Minibinder variants against a Bacillota periplasmic binding protein

The target was a periplasmic binding protein domain-containing protein from Bacillota.

Target sequence: MDIPVNSKEHRRRKEMRKKGLCMAATLLAAAIFCSGCSTDTSPSGNTTVGQQSSAAQTGETVKKETDTSSEKEAPAQDGGNKIVNVSDYLIGYSQLANTGTYRIAETNSMKDEAEKRGFKLIVTDAQDNTAKQVSDVEDLIAQNIDLLILSPREFEGLETALQTAKENSVPVILVDRLAKGEAGVDYVTYIATDFVWEGQAAGEWLKDKTGGTCNIIELTGTVGSSSAQDRATGFAGVVDQNEGMKIIASQTGNFERSEGQKVMENLLQAHGGEVDAVFCHNDQMALGAVQAIKAAGYKPNEDILVIGIDGEMDSFKSVIAGEMSATVVSSPMYGPITFDTVEKILAGQEVPEQTIMEGVVVDAGNAQENMELAY

Starting binder sequence: SFIEELRELMDPSEQKKLDRIQGRFERAMANAGDDEEQRRVARLHFIGQLLFLLNFAIQRLDEEA

In silico complex, binder last:
Amino acid sequence: MDIPVNSKEHRRRKEMRKKGLCMAATLLAAAIFCSGCSTDTSPSGNTTVGQQSSAAQTGETVKKETDTSSEKEAPAQDGGNKIVNVSDYLIGYSQLANTGTYRIAETNSMKDEAEKRGFKLIVTDAQDNTAKQVSDVEDLIAQNIDLLILSPREFEGLETALQTAKENSVPVILVDRLAKGEAGVDYVTYIATDFVWEGQAAGEWLKDKTGGTCNIIELTGTVGSSSAQDRATGFAGVVDQNEGMKIIASQTGNFERSEGQKVMENLLQAHGGEVDAVFCHNDQMALGAVQAIKAAGYKPNEDILVIGIDGEMDSFKSVIAGEMSATVVSSPMYGPITFDTVEKILAGQEVPEQTIMEGVVVDAGNAQENMELAY
Amino acid sequence: SFIEELRELMDPSEQKKLDRIQGRFERAMANAGDDEEQRRVARLHFIGQLLFLLNFAIQRLDEEA
């Protein structure tokens, strides 16, 4: 039990330092607000002159300008995005895994966008291991990255990684799955699709297709991920409002095709004659479930409806072929929106606490016309 | 100077970031030369990066309180 001998004075010095930093931040923010006025356009240009007001006197001069003067307005530009030296910045990307079509597409979207814009990007692969992801983040920070993009493996277990980024003044963007923490405190912002809505949309589609009466197997994603939790919550919200809909079994296939197939095979042995539908938290497990249904002698999309999430090319083809029943698009193409956000953060601009990308339900009725959404 | 005063309020990690921010600013101003618009953009980016770093430092002190 030991408190520093002079803890009141230690706290007072910290308070004074904080006040100094806050005062400096206020002065700098005011300088930006007063902007081009105070920086030097010479006083005659801006200050008084209030020329803002006395521009009212211009009436006549305008008439002599050539017509091209009006067309010479400075281009409307986002105030700081014109920094030409983007190659001076080093961006780190901590990816949770690099297997499966979704993660490969997500990683490629980030790499392609960084290359297109000229950013240096270091990518790590946690190999589906949260403890490795913590170590990967620490390694990125040790390389002096200016910003971290993080696709978390699971909700819990990354708090120390976020703390390390904060201690080293490294801003963090969370992408796709959520990690435990607060926006504006532990990370800057969160970019995702609406996972709860994806589950709700799948449930509503199934309700409409069956008239609200069906026995459902649910194949859930990675235990501990926010995406699996939220998709399950959204789907259950629909099922609980419809007395004829029942989730008769729920098991994880870890977002993986082969594991989803194996789990579905086992559940069909236990429940086969009473199963009307399977809801899978992603398309990889849904494609596996289609194979399990066929192997058990049932007709997918006829005897048992199959609903996935993501919108990968193979699931679009499966919907068109009449084997999967529907998929909810949940795009992995995060590169453009993420790097727009990177540029804003590096320029000191405000960003929202979260940005949610929209999805769409795809079934046989609209799959062909929505084919461009597939990855 | 103002920047030296800010530096004294920061921990070693924040001081490294400040030095990098200053280096980027100096390079941007050199590249801009006499181009007043590029100089204005460089100053705004410098101030924005400083504000971001100051917010990290303020949060650190809040959490230590």

Every structure and binding outcome described here came from prediction, and none was measured.

The first candidate swapped leucine 54 to valine in the binder's third helix, where the leucine lay against target Ala24 and Ala25. Computed binding stayed about level with the starting design, which remained the reference. Valine met target Leu21 and Ala25, suggesting that either hydrophobic side chain suited this nonpolar helix face.

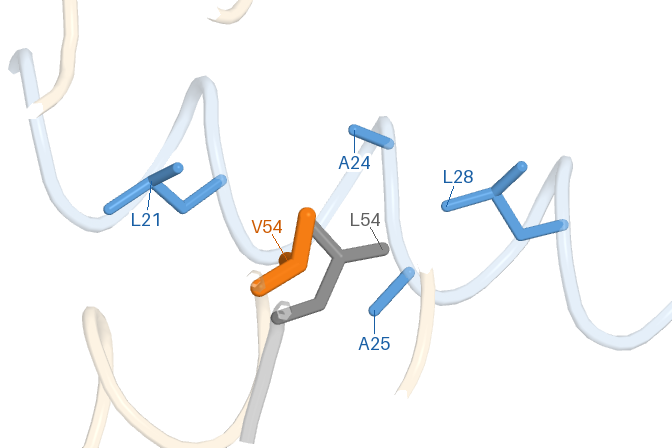
Leucine 54 to valine, with the old side chain gray, the new one orange and target Leu21, Ala24, Ala25 and Leu28 blue. Only one of the repeated predictions is pictured each time, with dashes for its possible hydrogen bonds; only those that persist from model to model count as bonds in the text.

Next came lysine 17 to arginine in the second helix and aspartate 62 to glutamate in the third. The lysine had touched target Ser169, and the aspartate had formed a salt bridge with target Lys18. Computed binding hardly moved, and neither swap was kept. Glu62 preserved the bridge, while Arg17 added backbone hydrogen bonds and a salt bridge to target Asp146, with no evident benefit.

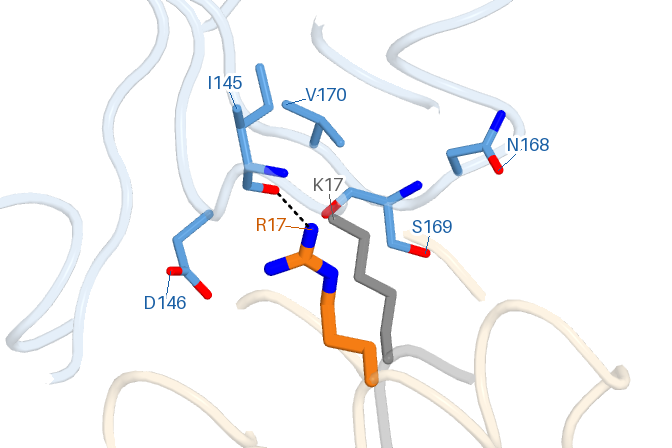
Lysine 17 to arginine, beside target Ile145, Asp146 and Ser169.

Serine 13 to lysine, in the second helix, was paired with histidine 45 to serine, in the third. Ser13 had grazed target Glu167 and Asn168, and His45 had rested on target Ile83 and Ala347. Computed binding went up sharply, making this the reference. Lys13 hydrogen-bonded to target Asn168, and Ser45 to the backbone of target Leu346. Either swap could have contributed.

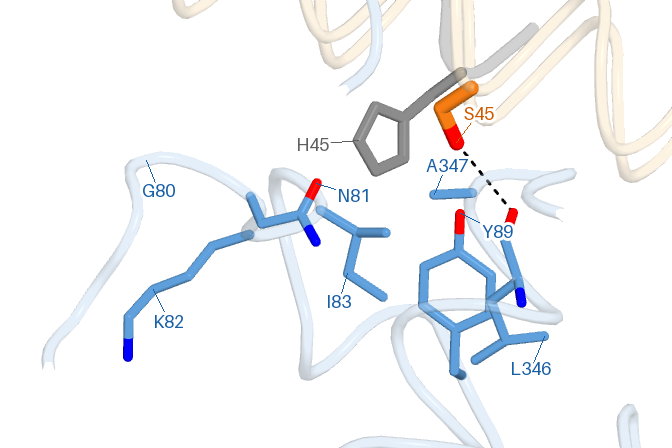
Histidine 45 to serine, near target Ile83, Leu346 and Ala347.

Glycine 48 to valine and leucine 50 to isoleucine followed, both in the third helix. The glycine had brushed target Ala347 and Gly348, and the leucine had met target Leu28. Computed binding went down steeply. Val48 pressed against that same pair and Ile50 still met Leu28, but the binder shifted. Crowding at position 48, or two beta-branched residues in a helix, may have been responsible.

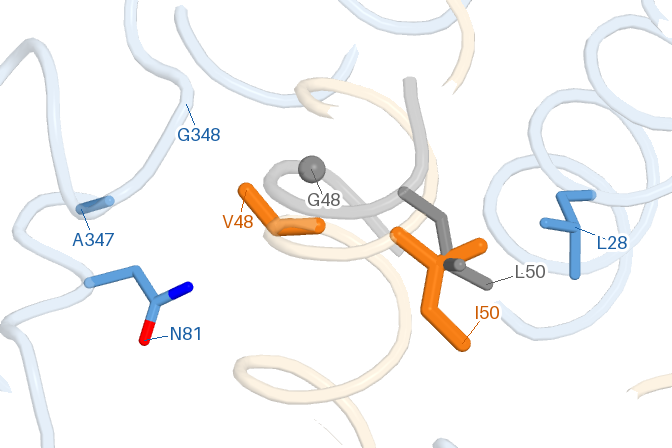
Glycine 48 to valine and leucine 50 to isoleucine, with target Leu28, Ala347 and Gly348.

Another candidate combined lysine 13 to glutamine with arginine 40 to isoleucine. Lys13 had hydrogen-bonded to target Asn168, while Arg40, in the third helix, had skimmed target Ser35, Gly36 and Cys37. Computed binding dropped far below the reference. The binder could not be placed reliably, so contacts offered no explanation, though both swaps removed a positive charge.

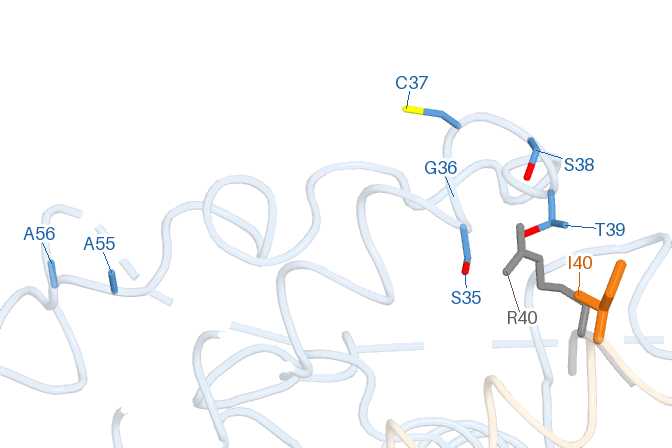
Arginine 40 to isoleucine, near target Ser35, Gly36 and Cys37.

Phenylalanine 56 to leucine replaced a third-helix ring that lay across target Lys166, Ser169, Val170 and Pro171. Computed binding went down. The binder moved, and leucine reached only Ser169, so reduced coverage of this patch was a plausible cost.

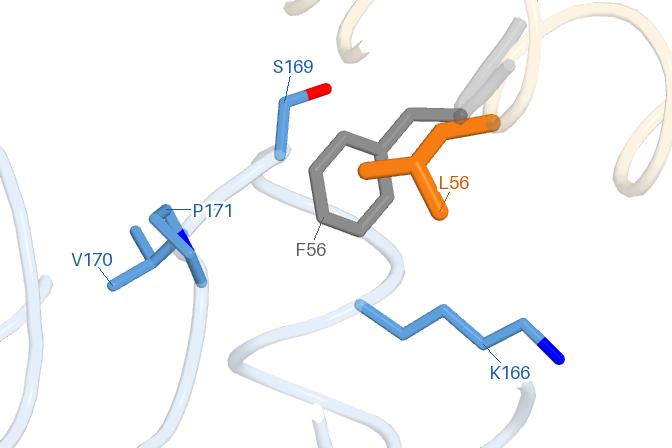
Phenylalanine 56 to leucine, with target Lys166, Ser169, Val170 and Pro171.

The same ring, on the same patch, was then changed by the swap of phenylalanine 56 to aspartate. This sent computed binding down a long way. No dependable arrangement emerged, perhaps because a short, charged side chain was ill suited to a partly nonpolar surface.

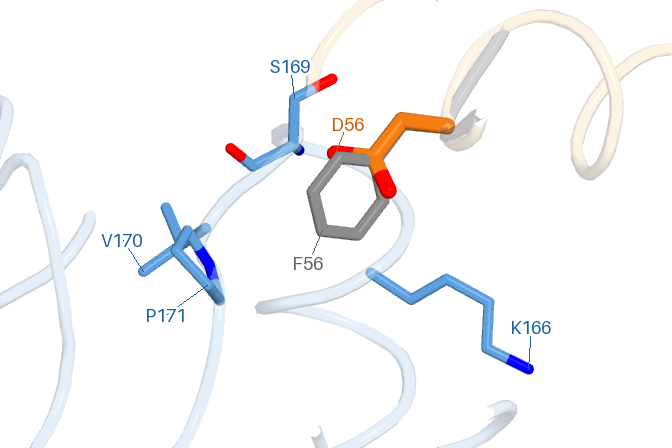
Phenylalanine 56 to aspartate, overlaid on the reference pose beside target Lys166, Ser169, Val170 and Pro171.

Leucine 54 to valine was tried on the current reference, where the leucine still faced target Ala24 and Ala25. Computed binding was essentially unchanged, and the leucine stayed. Valine again contacted target Leu21 and Ala25, and binder Ala57 also reached Leu21, possibly offsetting the smaller side chain.

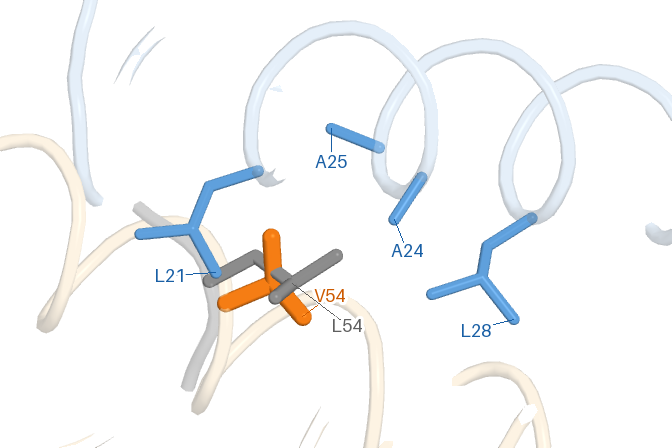
Leucine 54 to valine, against target Leu21, Ala24 and Ala25.

Lysine 13 to histidine came with lysine 17 to valine, replacing residues that had hydrogen-bonded to target Asn168 and touched target Ser169, respectively. A large fall in computed binding followed. The modelled complex was too uncertain to read, but the loss of positive charge near target Glu167 and Asp146 may have mattered.

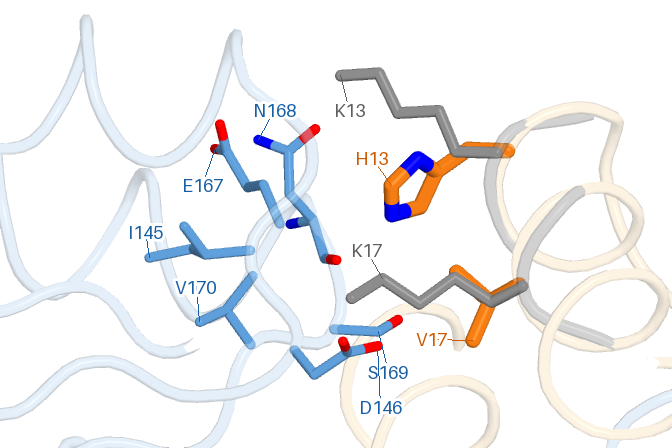
Lysine 13 to histidine and lysine 17 to valine, overlaid on the reference pose near target Asp146, Glu167, Asn168 and Ser169.

Arginine 40 to tryptophan and valine 41 to tryptophan altered neighbors early in the third helix. Arg40 had lightly met target Ser35 through Cys37, and Val41 had sat against target Ile83 and Val84. Computed binding went down. Trp40 contacted target Ser35 and Trp41 target Lys82, suggesting that the ring at 41 did not fit the valine's site, although neither swap was tested alone.

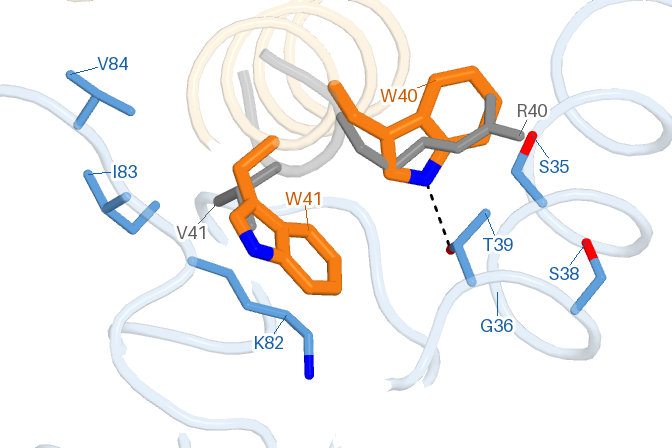
Arginine 40 to tryptophan and valine 41 to tryptophan, with target Ser35, Lys82, Ile83 and Val84.

Lysine 13 to glutamine was then made alone, replacing the hydrogen-bond partner of target Asn168. Computed binding fell sharply. Glutamine still touched Asn168 and bonded to its backbone, so a hydrogen bond was apparently not enough. The lysine's charge, close to target Glu167, was the likelier asset.

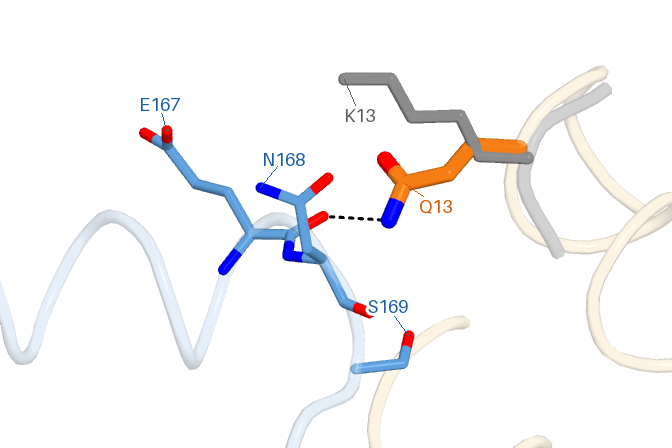
Lysine 13 to glutamine, beside target Glu167, Asn168 and Ser169.

Valine 41 to leucine lengthened the side chain that met target Ile83 and Val84. Computed binding went up, and this candidate became the reference. Leucine contacted only Val84, so the contacts did not explain the gain. Its greater preference for a helix may have helped.

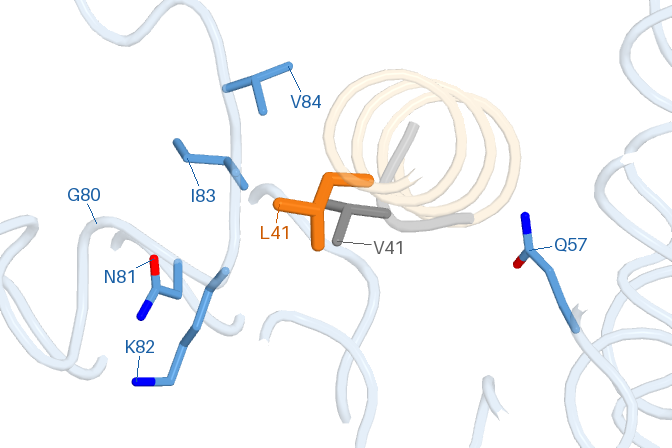
Valine 41 to leucine, near target Lys82, Ile83 and Val84.

Phenylalanine 46 to aspartate was combined with glutamate 64 to aspartate, both in the third helix. Phe46 had no persistent target partner, and Glu64 had touched target Lys14. Computed binding went down heavily, and the binder's placement became uncertain. A charge in place of Phe46 might have disturbed the binder's own fold, but the shorter residue at 64 could not be ruled out.

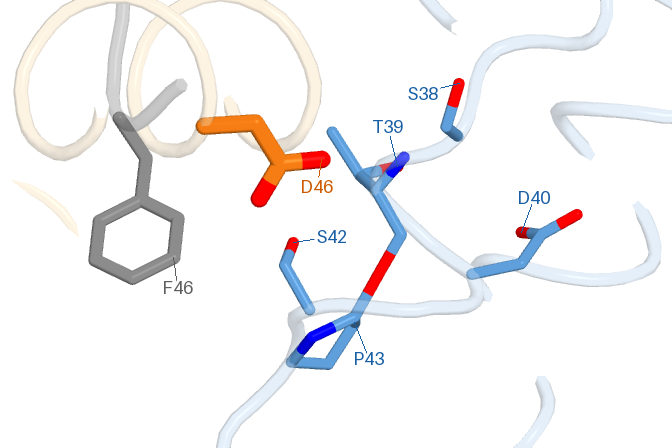
Phenylalanine 46 to aspartate, overlaid on the reference pose near target Ser38, Thr39 and Asp40.

The next candidate carried lysine 13 to threonine and phenylalanine 56 to methionine. In the reference, Lys13 lay against target Asn168 and Phe56 spanned target Lys166, Ser169, Val170 and Pro171. Computed binding declined. Threonine still met Asn168, whereas methionine retained only Ser169 in a shifted pose. Lost charge and lost coverage were both possible causes.

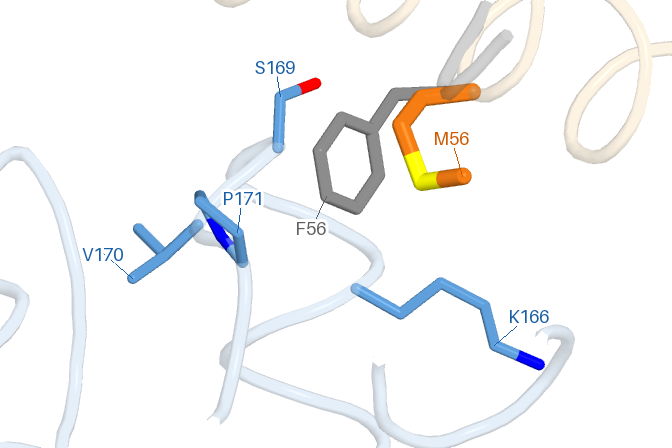
Phenylalanine 56 to methionine, with target Lys166, Ser169, Val170 and Pro171.

Leucine 41 to serine put a small polar residue where the leucine had touched target Val84. Computed binding went down by a wide margin. Serine made only glancing contact with target Lys82 and Val84, and probably gave up both hydrophobic surface and helix stability.

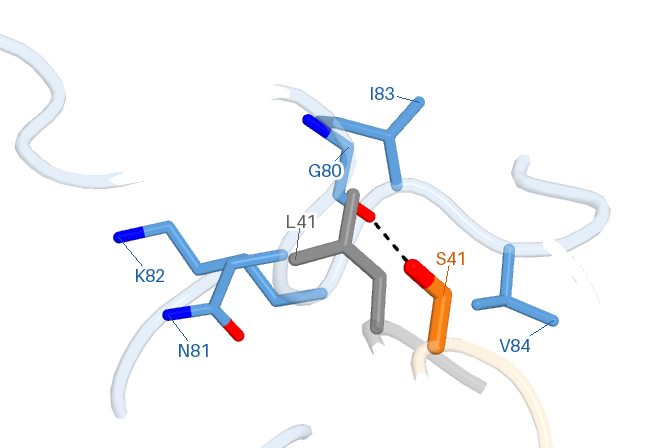
Leucine 41 to serine, near target Lys82 and Val84.

Serine 45 to glutamine was paired with phenylalanine 56 to isoleucine. In this reference, Ser45 only brushed target residues including Val84, Tyr89 and Leu346, while Phe56 covered the patch around target Ser169. Computed binding went up, and both swaps were kept. Gln45 hydrogen-bonded to Tyr89 and the Val84 backbone and touched target Ala347. Ile56 reached only Ser169, but the binder shifted, its Phe52 gaining target Ser169 and Val170 as its Leu41 left Val84. Glutamine's longer reach may have outweighed the loss of the ring, though the two effects were not separated.

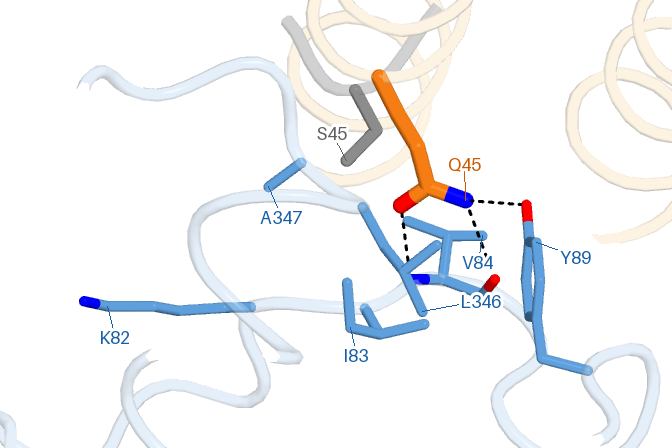
Serine 45 to glutamine, among target Val84, Tyr89, Leu346 and Ala347.

Methionine 10 to tryptophan, in a binder loop, came with phenylalanine 52 to alanine, in the third helix. Met10 had made no lasting target contact, and Phe52 had covered target Ser169, Val170 and Pro171. Computed binding went down. The pose changed, with Trp10 just reaching target Arg17 and Ala52 grazing target Gly348. Removing the ring seemed the likelier cause, but it was not isolated.

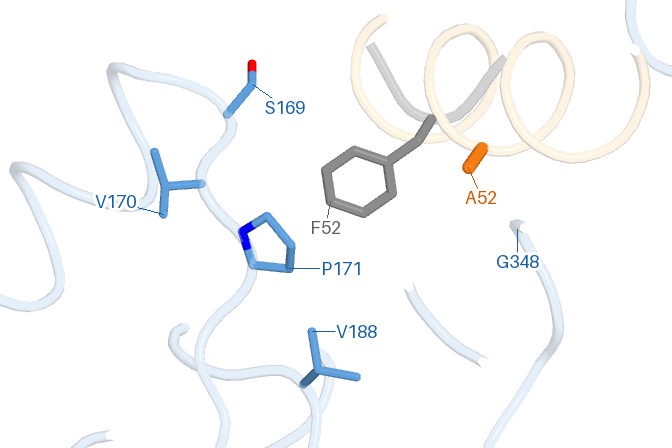
Phenylalanine 52 to alanine, with target Ser169, Val170, Pro171 and Gly348.

The best design overall carried serine 13 to lysine, valine 41 to leucine, histidine 45 to glutamine and phenylalanine 56 to isoleucine. Its computed binding was far above that of the start, and its interface was predicted with confidence.

Final binder sequence: SFIEELRELMDPKEQKKLDRIQGRFERAMANAGDDEEQRRLARLQFIGQLLFLLNIAIQRLDEEA

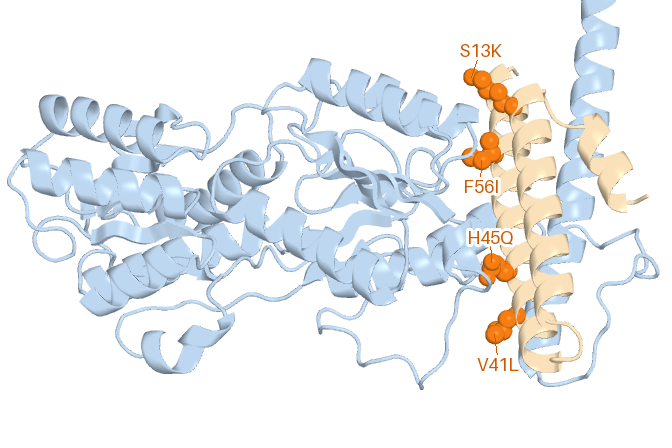
The whole final complex, with the target pale blue, the binder pale orange and side chains that differ from the start as orange spheres.

The predictions favored a binder that met the target helix from Leu21 to Ile32 with hydrophobic side chains, here Ile47, Leu50, Leu51, Leu54 and Ile58, with valine also tolerated at 54. Charged residues complemented them: binder Arg20 and Arg24 paired with target Asp146, binder Arg27 with target Asp88, and binder Asp62 and Glu63 with target Lys18 and Lys166. Most of these positions were never varied, so their roles rested on the modelled structure.

Among the binder positions that were varied, the predictions favored lysine at 13, a medium-sized hydrophobic residue such as leucine at 41, and a hydrogen-bonding glutamine at 45 together with isoleucine at 56 and a retained phenylalanine at 52. With serine at 45, phenylalanine at 56 was preferred to leucine and strongly preferred to aspartate. The predictions also argued against glutamine at 13 and serine at 41 and, less certainly because the swaps came in pairs, against beta-branched residues at 48 and 50, tryptophans at 40 and 41, aspartate at 46 and alanine at 52.